The target is thiamine-monophosphate kinase from Alphaproteobacteria.

Target sequence: MSERDWISRYFAPLATAPGAAGLRDDVAELSGGDGRLIATTDALVEGVHFLPDDPIDTIARKLVRTNVSDVLSKGALPEDVLLTLGWPNSRPESEIAAFASALGDDLETFGARLVGGDTVRSRAGLFLSLTLTGRCLCEHPVRRSGAAHDQDIWVTGEMGAACLGFEALQRGECDSPHVAVYRVPRLQPVSAAHLIANHASAAMDVSDGLLGDASALGEASGVGMKLALEEIRFAGKATDIDTMLRLATWGDDYQILFTSEKTRRETILADADDAGVSVARIGETSQKTGLSITWRGEAVNLPETLGFEHG

Starting minibinder sequence: MKIEKVKVNGKEYELEFLSEDEVIVRRKRGDKIIERELEIKGIQNPEDGSINELALEDAVQRFELKIAKS

The two are predicted to dock like this:
Amino acid sequence: MSERDWISRYFAPLATAPGAAGLRDDVAELSGGDGRLIATTDALVEGVHFLPDDPIDTIARKLVRTNVSDVLSKGALPEDVLLTLGWPNSRPESEIAAFASALGDDLETFGARLVGGDTVRSRAGLFLSLTLTGRCLCEHPVRRSGAAHDQDIWVTGEMGAACLGFEALQRGECDSPHVAVYRVPRLQPVSAAHLIANHASAAMDVSDGLLGDASALGEASGVGMKLALEEIRFAGKATDIDTMLRLATWGDDYQILFTSEKTRRETILADADDAGVSVARIGETSQKTGLSITWRGEAVNLPETLGFEHG
Amino acid sequence: MKIEKVKVNGKEYELEFLSEDEVIVRRKRGDKIIERELEIKGIQNPEDGSINELALEDAVQRFELKIAKS
């Protein structure tokens, strides 16, 4: 079966928006609407961003979710998807069917639609690229560079579940609940975009590790970032500082890091509860630049490496 | 009738399974209870009644999407 037959059989049924033209044309008409259009693109490469033996359905979901995470973190809602797929001869066609099914399920879950893309043969491993458009809830996306000093630092969800899952997988503990989270990131509800749009002065998703991403946000904003380890919610039973630092630097959390004016604390908590979004206030910005970490008021030495490194 | 309490993203939800593919999702919103009926394929294993964990996450996500759009 040719690549064009795969598109027709497995992907075209997902592309139900009129502007997609059943994936049978040279272009797609993107969704219209009010609000600023934004786009993000991410690529996943076999052996770099996922393990070759990871189930193909989890790879499809991870691709969707890494893109959705970017869009939500900017205060925007997902809309249209273009998928580029490089399929190796070593993988059976039954995996394409499973990939397409999982892709479709996640697109429906996050309110996005497949409108275009391309499928080619790969002479190496599987690679994927997904471009996701979103519609901003405010006039502009919330950027990394919008924080002022003396603001609160917030993060959604837990840090380190993916790290624990990867470590469990390396020990052969494939049944660990954290393995599932490593393979398929657990995002906040899409309503988190409203929380960010309404309250955040600066925002980004947490993908390369909380400490490294916090440093990047602070650098982009020209402010210092002061984090209290005891205020960070860690997956598992992290009881020692070394474990907390490992979980905070490993990555693949796909939660939202944001700053906001201190006067918004009660409203943020109320709106997060209303939206079903889990949030924690983990620190504050400062005039003196740089990242600093405390444990119950005592300074903690920064790890030598602040973020995840792909080998 | 089977009602299960679960925690997702630190929030407590009630699930009322109408069938292996159909669920009512509920949570608190201030002093009120909000709910939506969803069709989620394979949310409950028909043989032992267990909850498919990924389908649970999908159900909660779609629930919150519907609330955000209402």

The effect of each substitution is inferred from predicted complexes, so structures and outcomes alike are computed, not measured.

The first design takes the starting binder as its template and introduces p.Glu57Lys in the helix, where Glu57 lies against target Arg186 and forms a salt bridge with it. Predicted binding is weaker than that of the template. The binder adopts a different pose, with Lys57 touching target Trp250 and Phe308, hydrogen bonding to the Trp250 backbone and pairing with Asp252. A positive charge facing target Arg186 may disfavor the original arrangement. Glu57 stays.

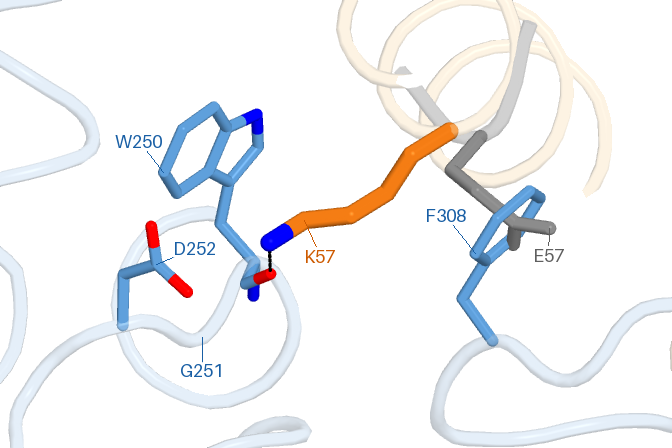
Close-up of p.Glu57Lys, with the old binder overlaid on the new pose, the old side chain in gray, the new one in orange, and target Trp250, Gly251, Asp252 and Phe308 in blue. Dashes in these pictures mark polar contacts in a single prediction; a bond that most other predictions lack is treated as absent in the text.

On the binder's third strand, p.Arg27Tyr replaces an arginine that hydrogen bonds to the backbone of target Asp273 and Asp274. Modelled engagement of the target persists essentially unchanged. Tyr27 makes its own hydrogen bond to target Asp274, which may compensate. Elsewhere, binder Asn9 gains contacts with target Gly276 and Ser278, while binder Lys11 loses its salt bridge. The template keeps Arg27.

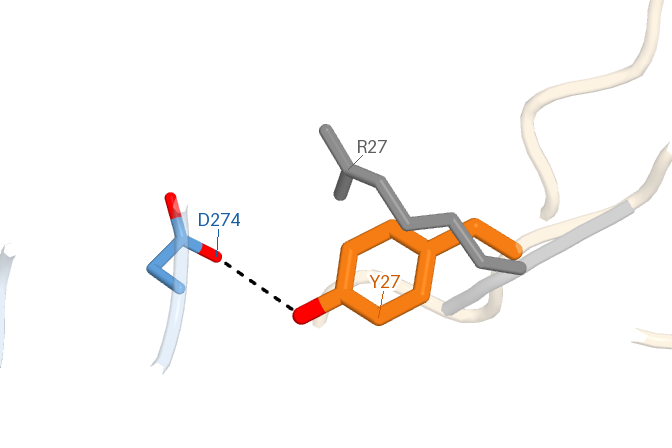
The p.Arg27Tyr site and target Asp274, with the old binder overlaid on the new pose.

The substitution p.Leu65Val shortens a helix side chain that rests on target Val190. With it introduced, the predicted affinity of the binder falls. Val65 still touches target Val190, so the contacts alone do not explain the drop. Valine's shorter reach and lower helix propensity are possible causes. Leu65 is retained.

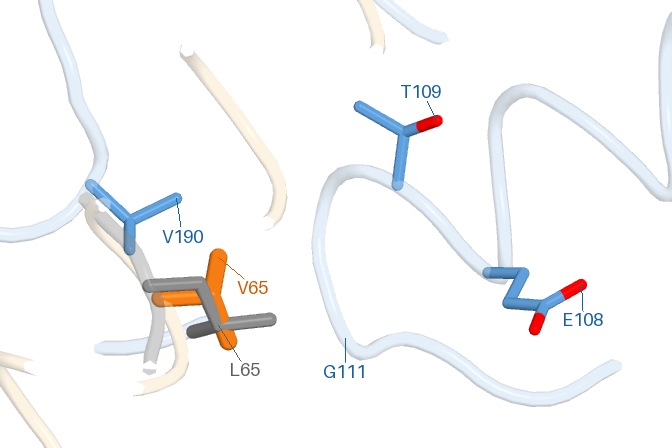
The p.Leu65Val site with target Glu108, Thr109, Gly111 and Val190.

On the second strand, p.Lys11His replaces a lysine that pairs with target Asp273 and lies against Gly276. In this variant, predicted recognition of the target is improved over the template. His11 sits against target Asp273 and Gly276 and hydrogen bonds to the backbone of Val277, although binder Arg27 loses its bond to the Asp273 backbone. A compact ring that can bond to exposed backbone may suit this target loop better than a flexible charged chain. This design becomes the template.

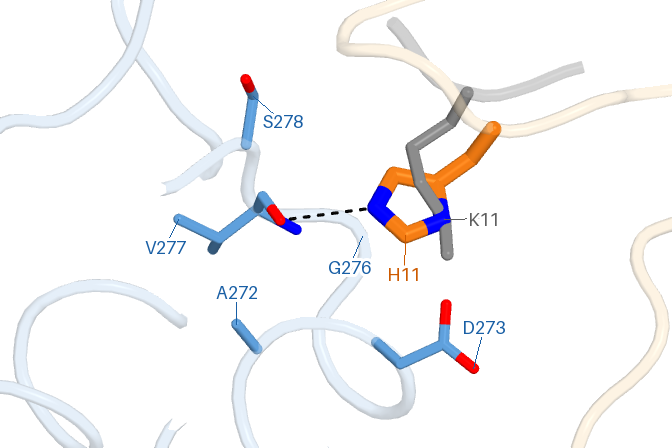
The p.Lys11His site with target Ala272, Asp273, Gly276, Val277 and Ser278.

The next design, p.Glu57Tyr, puts an aromatic ring in place of the helix glutamate paired with target Arg186. Predicted binding is about equivalent to that of the template. Tyr57 still lies against the arginine, without the salt bridge. Together with the lysine result, this suggests that the position can do without a negative charge but tolerates a positive one poorly. The substitution is not carried forward.

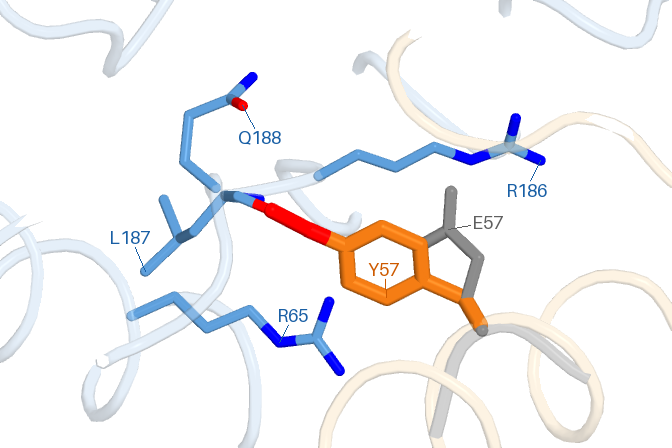
The p.Glu57Tyr site with target Arg65, Arg186, Leu187 and Gln188.

In the helix, p.Arg62Glu reverses a charge. Binder Arg62 lies along target Glu108 and Thr109, forming a salt bridge with the former and hydrogen bonds with the latter and with the Asp105 backbone. Modelled engagement of the target wanes sharply. Glu62 finds no stable partner, probably because its carboxylate is repelled by this acidic patch and cannot donate the hydrogen bonds that arginine does. Arg62 stays.

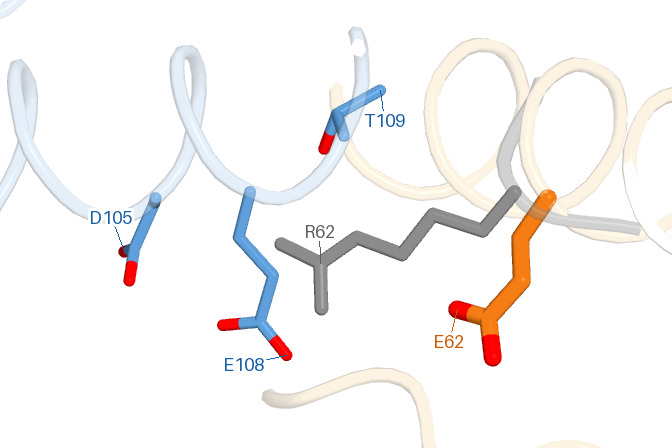
The p.Arg62Glu site with target Asp105, Glu108 and Thr109.

Earlier in the helix, p.Glu53Tyr changes a residue that only grazes target Arg186. With tyrosine introduced, predicted affinity holds roughly steady. Tyr53 makes no lasting contact with the target. Binder Leu65 and Ala68 gain some packing and Leu54 loses some, but position 53 itself seems too peripheral to matter much. The template is unchanged.

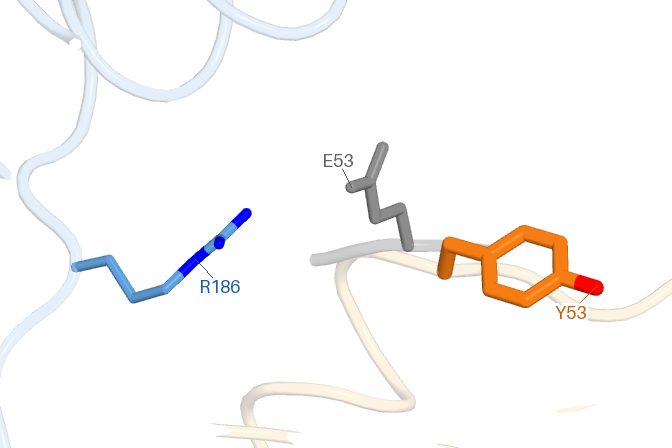
The p.Glu53Tyr site with target Arg186.

The substitution p.Glu64Tyr replaces a helix glutamate that leans on target Pro189 and has no charged partner. Computed recognition of the target is better in this variant than in the template. Tyr64 keeps the proline contact and also reaches target Ser191, Ala275 and Gly276. Nearby, binder Arg27 and Arg29 gain salt bridges to target Asp273, and the backbone bond made by Arg27 moves from Asp274 to Asp273. The broad ring likely covers these small, uncharged residues better than a carboxylate can. Tyr64 joins His11 in the template.

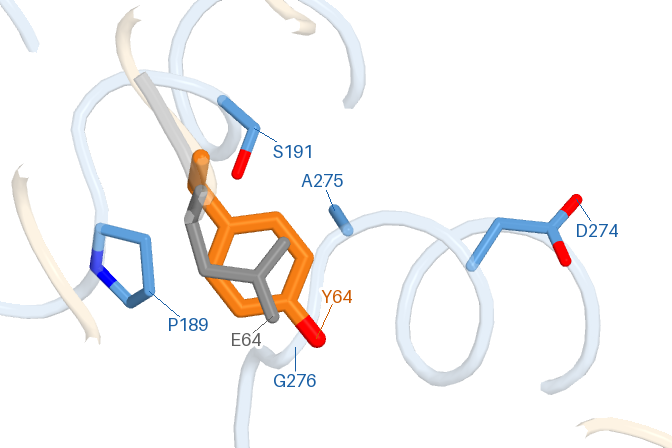
The p.Glu64Tyr site with target Pro189, Ser191, Asp274, Ala275 and Gly276.

One helical turn away, p.Gln61Phe replaces a glutamine that nestles against target Thr109, Phe110 and Pro189 and hydrogen bonds to the backbone of Gln188 and Val190. Relative to the template, predicted binding is weaker. Phe61 keeps that packing and extends it to target Leu187 and Gln188, but the hydrogen bonds disappear, and binder Ala68 loses its contacts. The target backbone here appears to need a polar partner, and the bulky ring may also displace the end of the helix. Gln61 is retained.

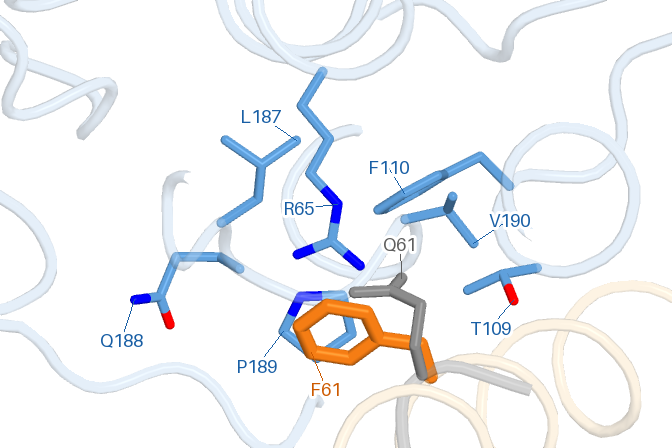
The p.Gln61Phe site with target Arg65, Thr109, Phe110 and Leu187 through Val190.

With p.Arg62Lys, another basic residue replaces the arginine that contacts target Asp105, Glu108 and Thr109. Predicted engagement of the target persists at about the same level. Lys62 preserves the packing and the salt bridge to target Glu108, though not arginine's hydrogen bonds, and binder Lys41 now pairs with target Asp105. Set beside the glutamate variant, this points to positive charge on a long side chain as the main requirement. The template keeps Arg62.

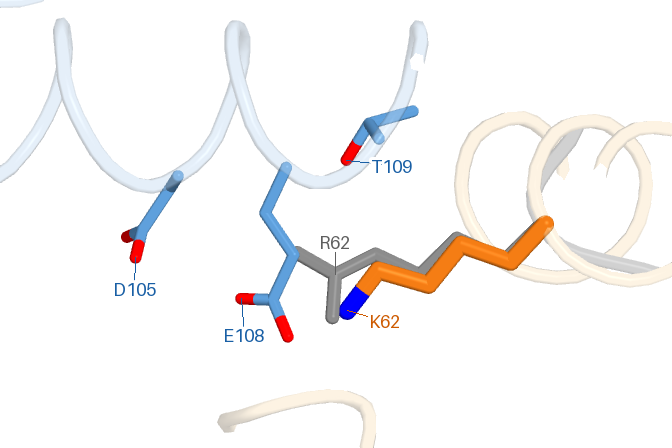
The p.Arg62Lys site with target Asp105, Glu108 and Thr109.

The same exchange on the third strand, p.Arg29Lys, alters a residue that forms salt bridges with target Asp273 and Asp274 and rests against the latter. With lysine introduced, computed affinity holds about steady. Lys29 gives up the packing but keeps both salt bridges, so charge probably counts for more here than the shape of the group carrying it. Arg29 stays.

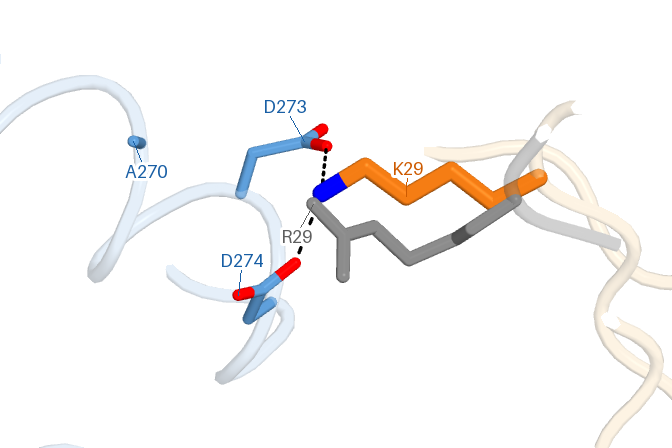
The p.Arg29Lys site with target Ala270, Asp273 and Asp274.

Near the end of the helix, p.Ala68Leu enlarges a residue that touches target Val190 and Ser191 and hydrogen bonds through its own backbone to target His194. In this variant, predicted recognition of the target is improved over the template. Leu68 fits against target Leu77, Val190 and His194. Burying more nonpolar surface plausibly outweighs the loss of that hydrogen bond and of another between binder Lys69 and the target Gly111 backbone. The template now carries His11, Tyr64 and Leu68.

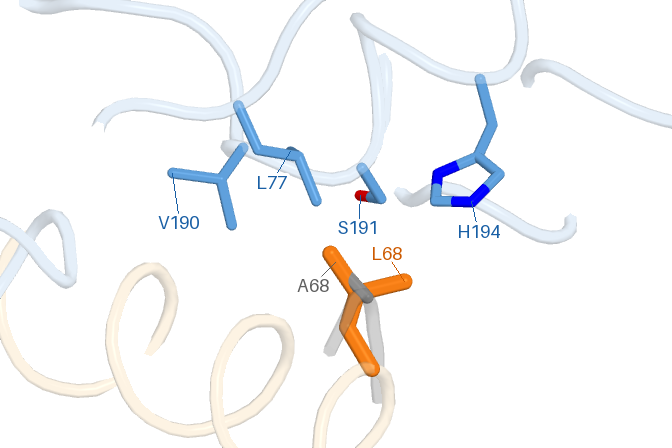
The p.Ala68Leu site with target Leu77, Val190, Ser191 and His194.

The substitution p.Leu65Lys places a charge where the template's leucine contacts target Gly111 and Val190. Against the template, predicted binding is weaker. Lys65 still touches target Val190 and adds hydrogen bonds to the backbone of Glu108 and Thr109. Along the helix, binder Asp58 loses its salt bridges to target Arg61 and Arg65, while binder Glu57 picks up the latter. Since valine also falls short, leucine's combination of reach and nonpolar bulk may seat the helix best. Leu65 is retained.

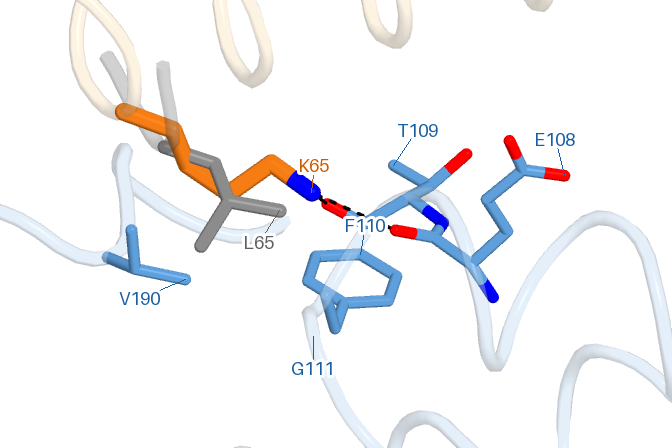
The p.Leu65Lys site with target Glu108 through Gly111 and Val190.

Back on the third strand, p.Arg27Ile replaces an arginine that, in this template, pairs with target Asp273 and hydrogen bonds to its backbone. Modelled engagement of the target wanes greatly. Ile27 has no persistent target contact, and binder His11 leaves target Asp273 while gaining contacts with Gly276 and Val277. Tyrosine is tolerated here in the starting binder, so the likely need is a side chain long and polar enough to bond to the target's aspartates. Arg27 stays.

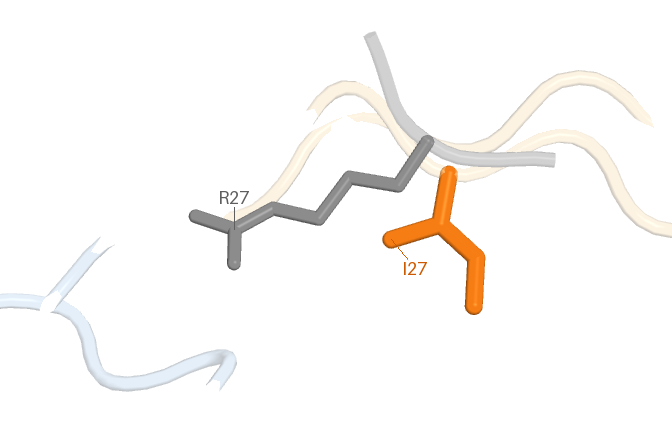
The p.Arg27Ile site, with the old binder overlaid on the new pose and no target residue near enough to be drawn.

The design p.Leu68Ile moves the branch point of the side chain lying against target Leu77, Val190 and His194. With isoleucine introduced, predicted affinity holds more or less steady. Ile68 keeps those partners and also touches target Ser191, suggesting that this patch rewards nonpolar bulk without being strict about its shape. The template keeps Leu68.

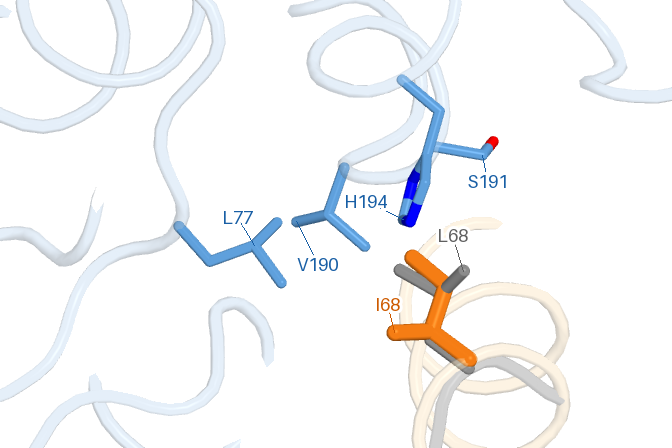
The p.Leu68Ile site with target Leu77, Val190, Ser191 and His194.

In the helix, p.Asp58His replaces an aspartate that pairs with target Arg61 and Arg65 and touches Thr109, while sitting near the like charge of Asp106. Computed recognition of the target is about equal to that of the template. His58 hydrogen bonds to target Arg61, Arg65, Asp105 and Asp106 and still touches Thr109. Binder Glu57 and Arg62 gain salt bridges to target Arg65 and Asp105, respectively. These gains and the relief of repulsion may balance the lost ion pairs. Asp58 is retained.

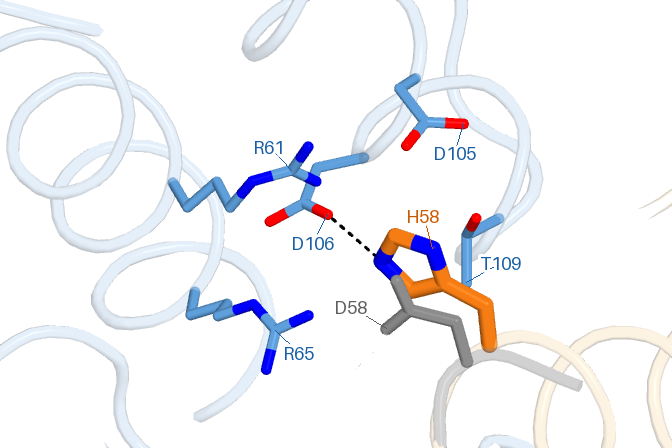
The p.Asp58His site with target Arg61, Arg65, Asp105, Asp106 and Thr109.

The best design overall combines p.Lys11His, p.Glu64Tyr and p.Ala68Leu. Its predicted binding is far better than that of the starting binder, and its interface is modelled with confidence.

Final sequence: MKIEKVKVNGHEYELEFLSEDEVIVRRKRGDKIIERELEIKGIQNPEDGSINELALEDAVQRFYLKILKS

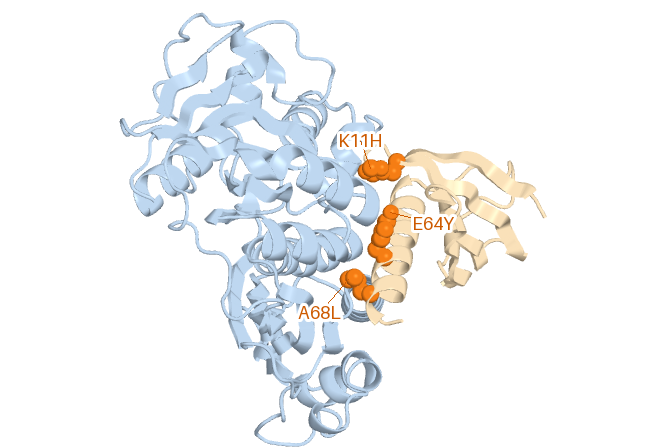
The whole final complex, with the target in pale blue, the binder in pale orange, and binder His11, Tyr64 and Leu68 as orange spheres.

Against this target, the predictions favor a binder helix whose far end covers the surface around target Pro189 and Val190. That means tyrosine at binder position 64, leucine at 65, and leucine or isoleucine at 68. Beside them, position 61 does better with glutamine, which hydrogen bonds to the target backbone, than with phenylalanine. Position 62 calls for arginine or lysine opposite target Glu108.

On the binder's strands, the predictions favor polar partners for the target stretch from Asp273 to Val277: histidine at position 11, a long hydrogen bond donor such as arginine at 27, and either arginine or lysine at 29. There is more freedom in the early part of the helix, where tyrosine at 53 or 57 and histidine at 58 each make little predicted difference.

The predictions argue most strongly against an acid at binder position 62 or a short nonpolar residue at 27. They also disfavor a positive charge at 57, facing target Arg186, and a smaller or charged replacement for Leu65. Added contacts alone are a poor guide, as binder Phe61 and Lys65 both make new ones yet lower the expected affinity.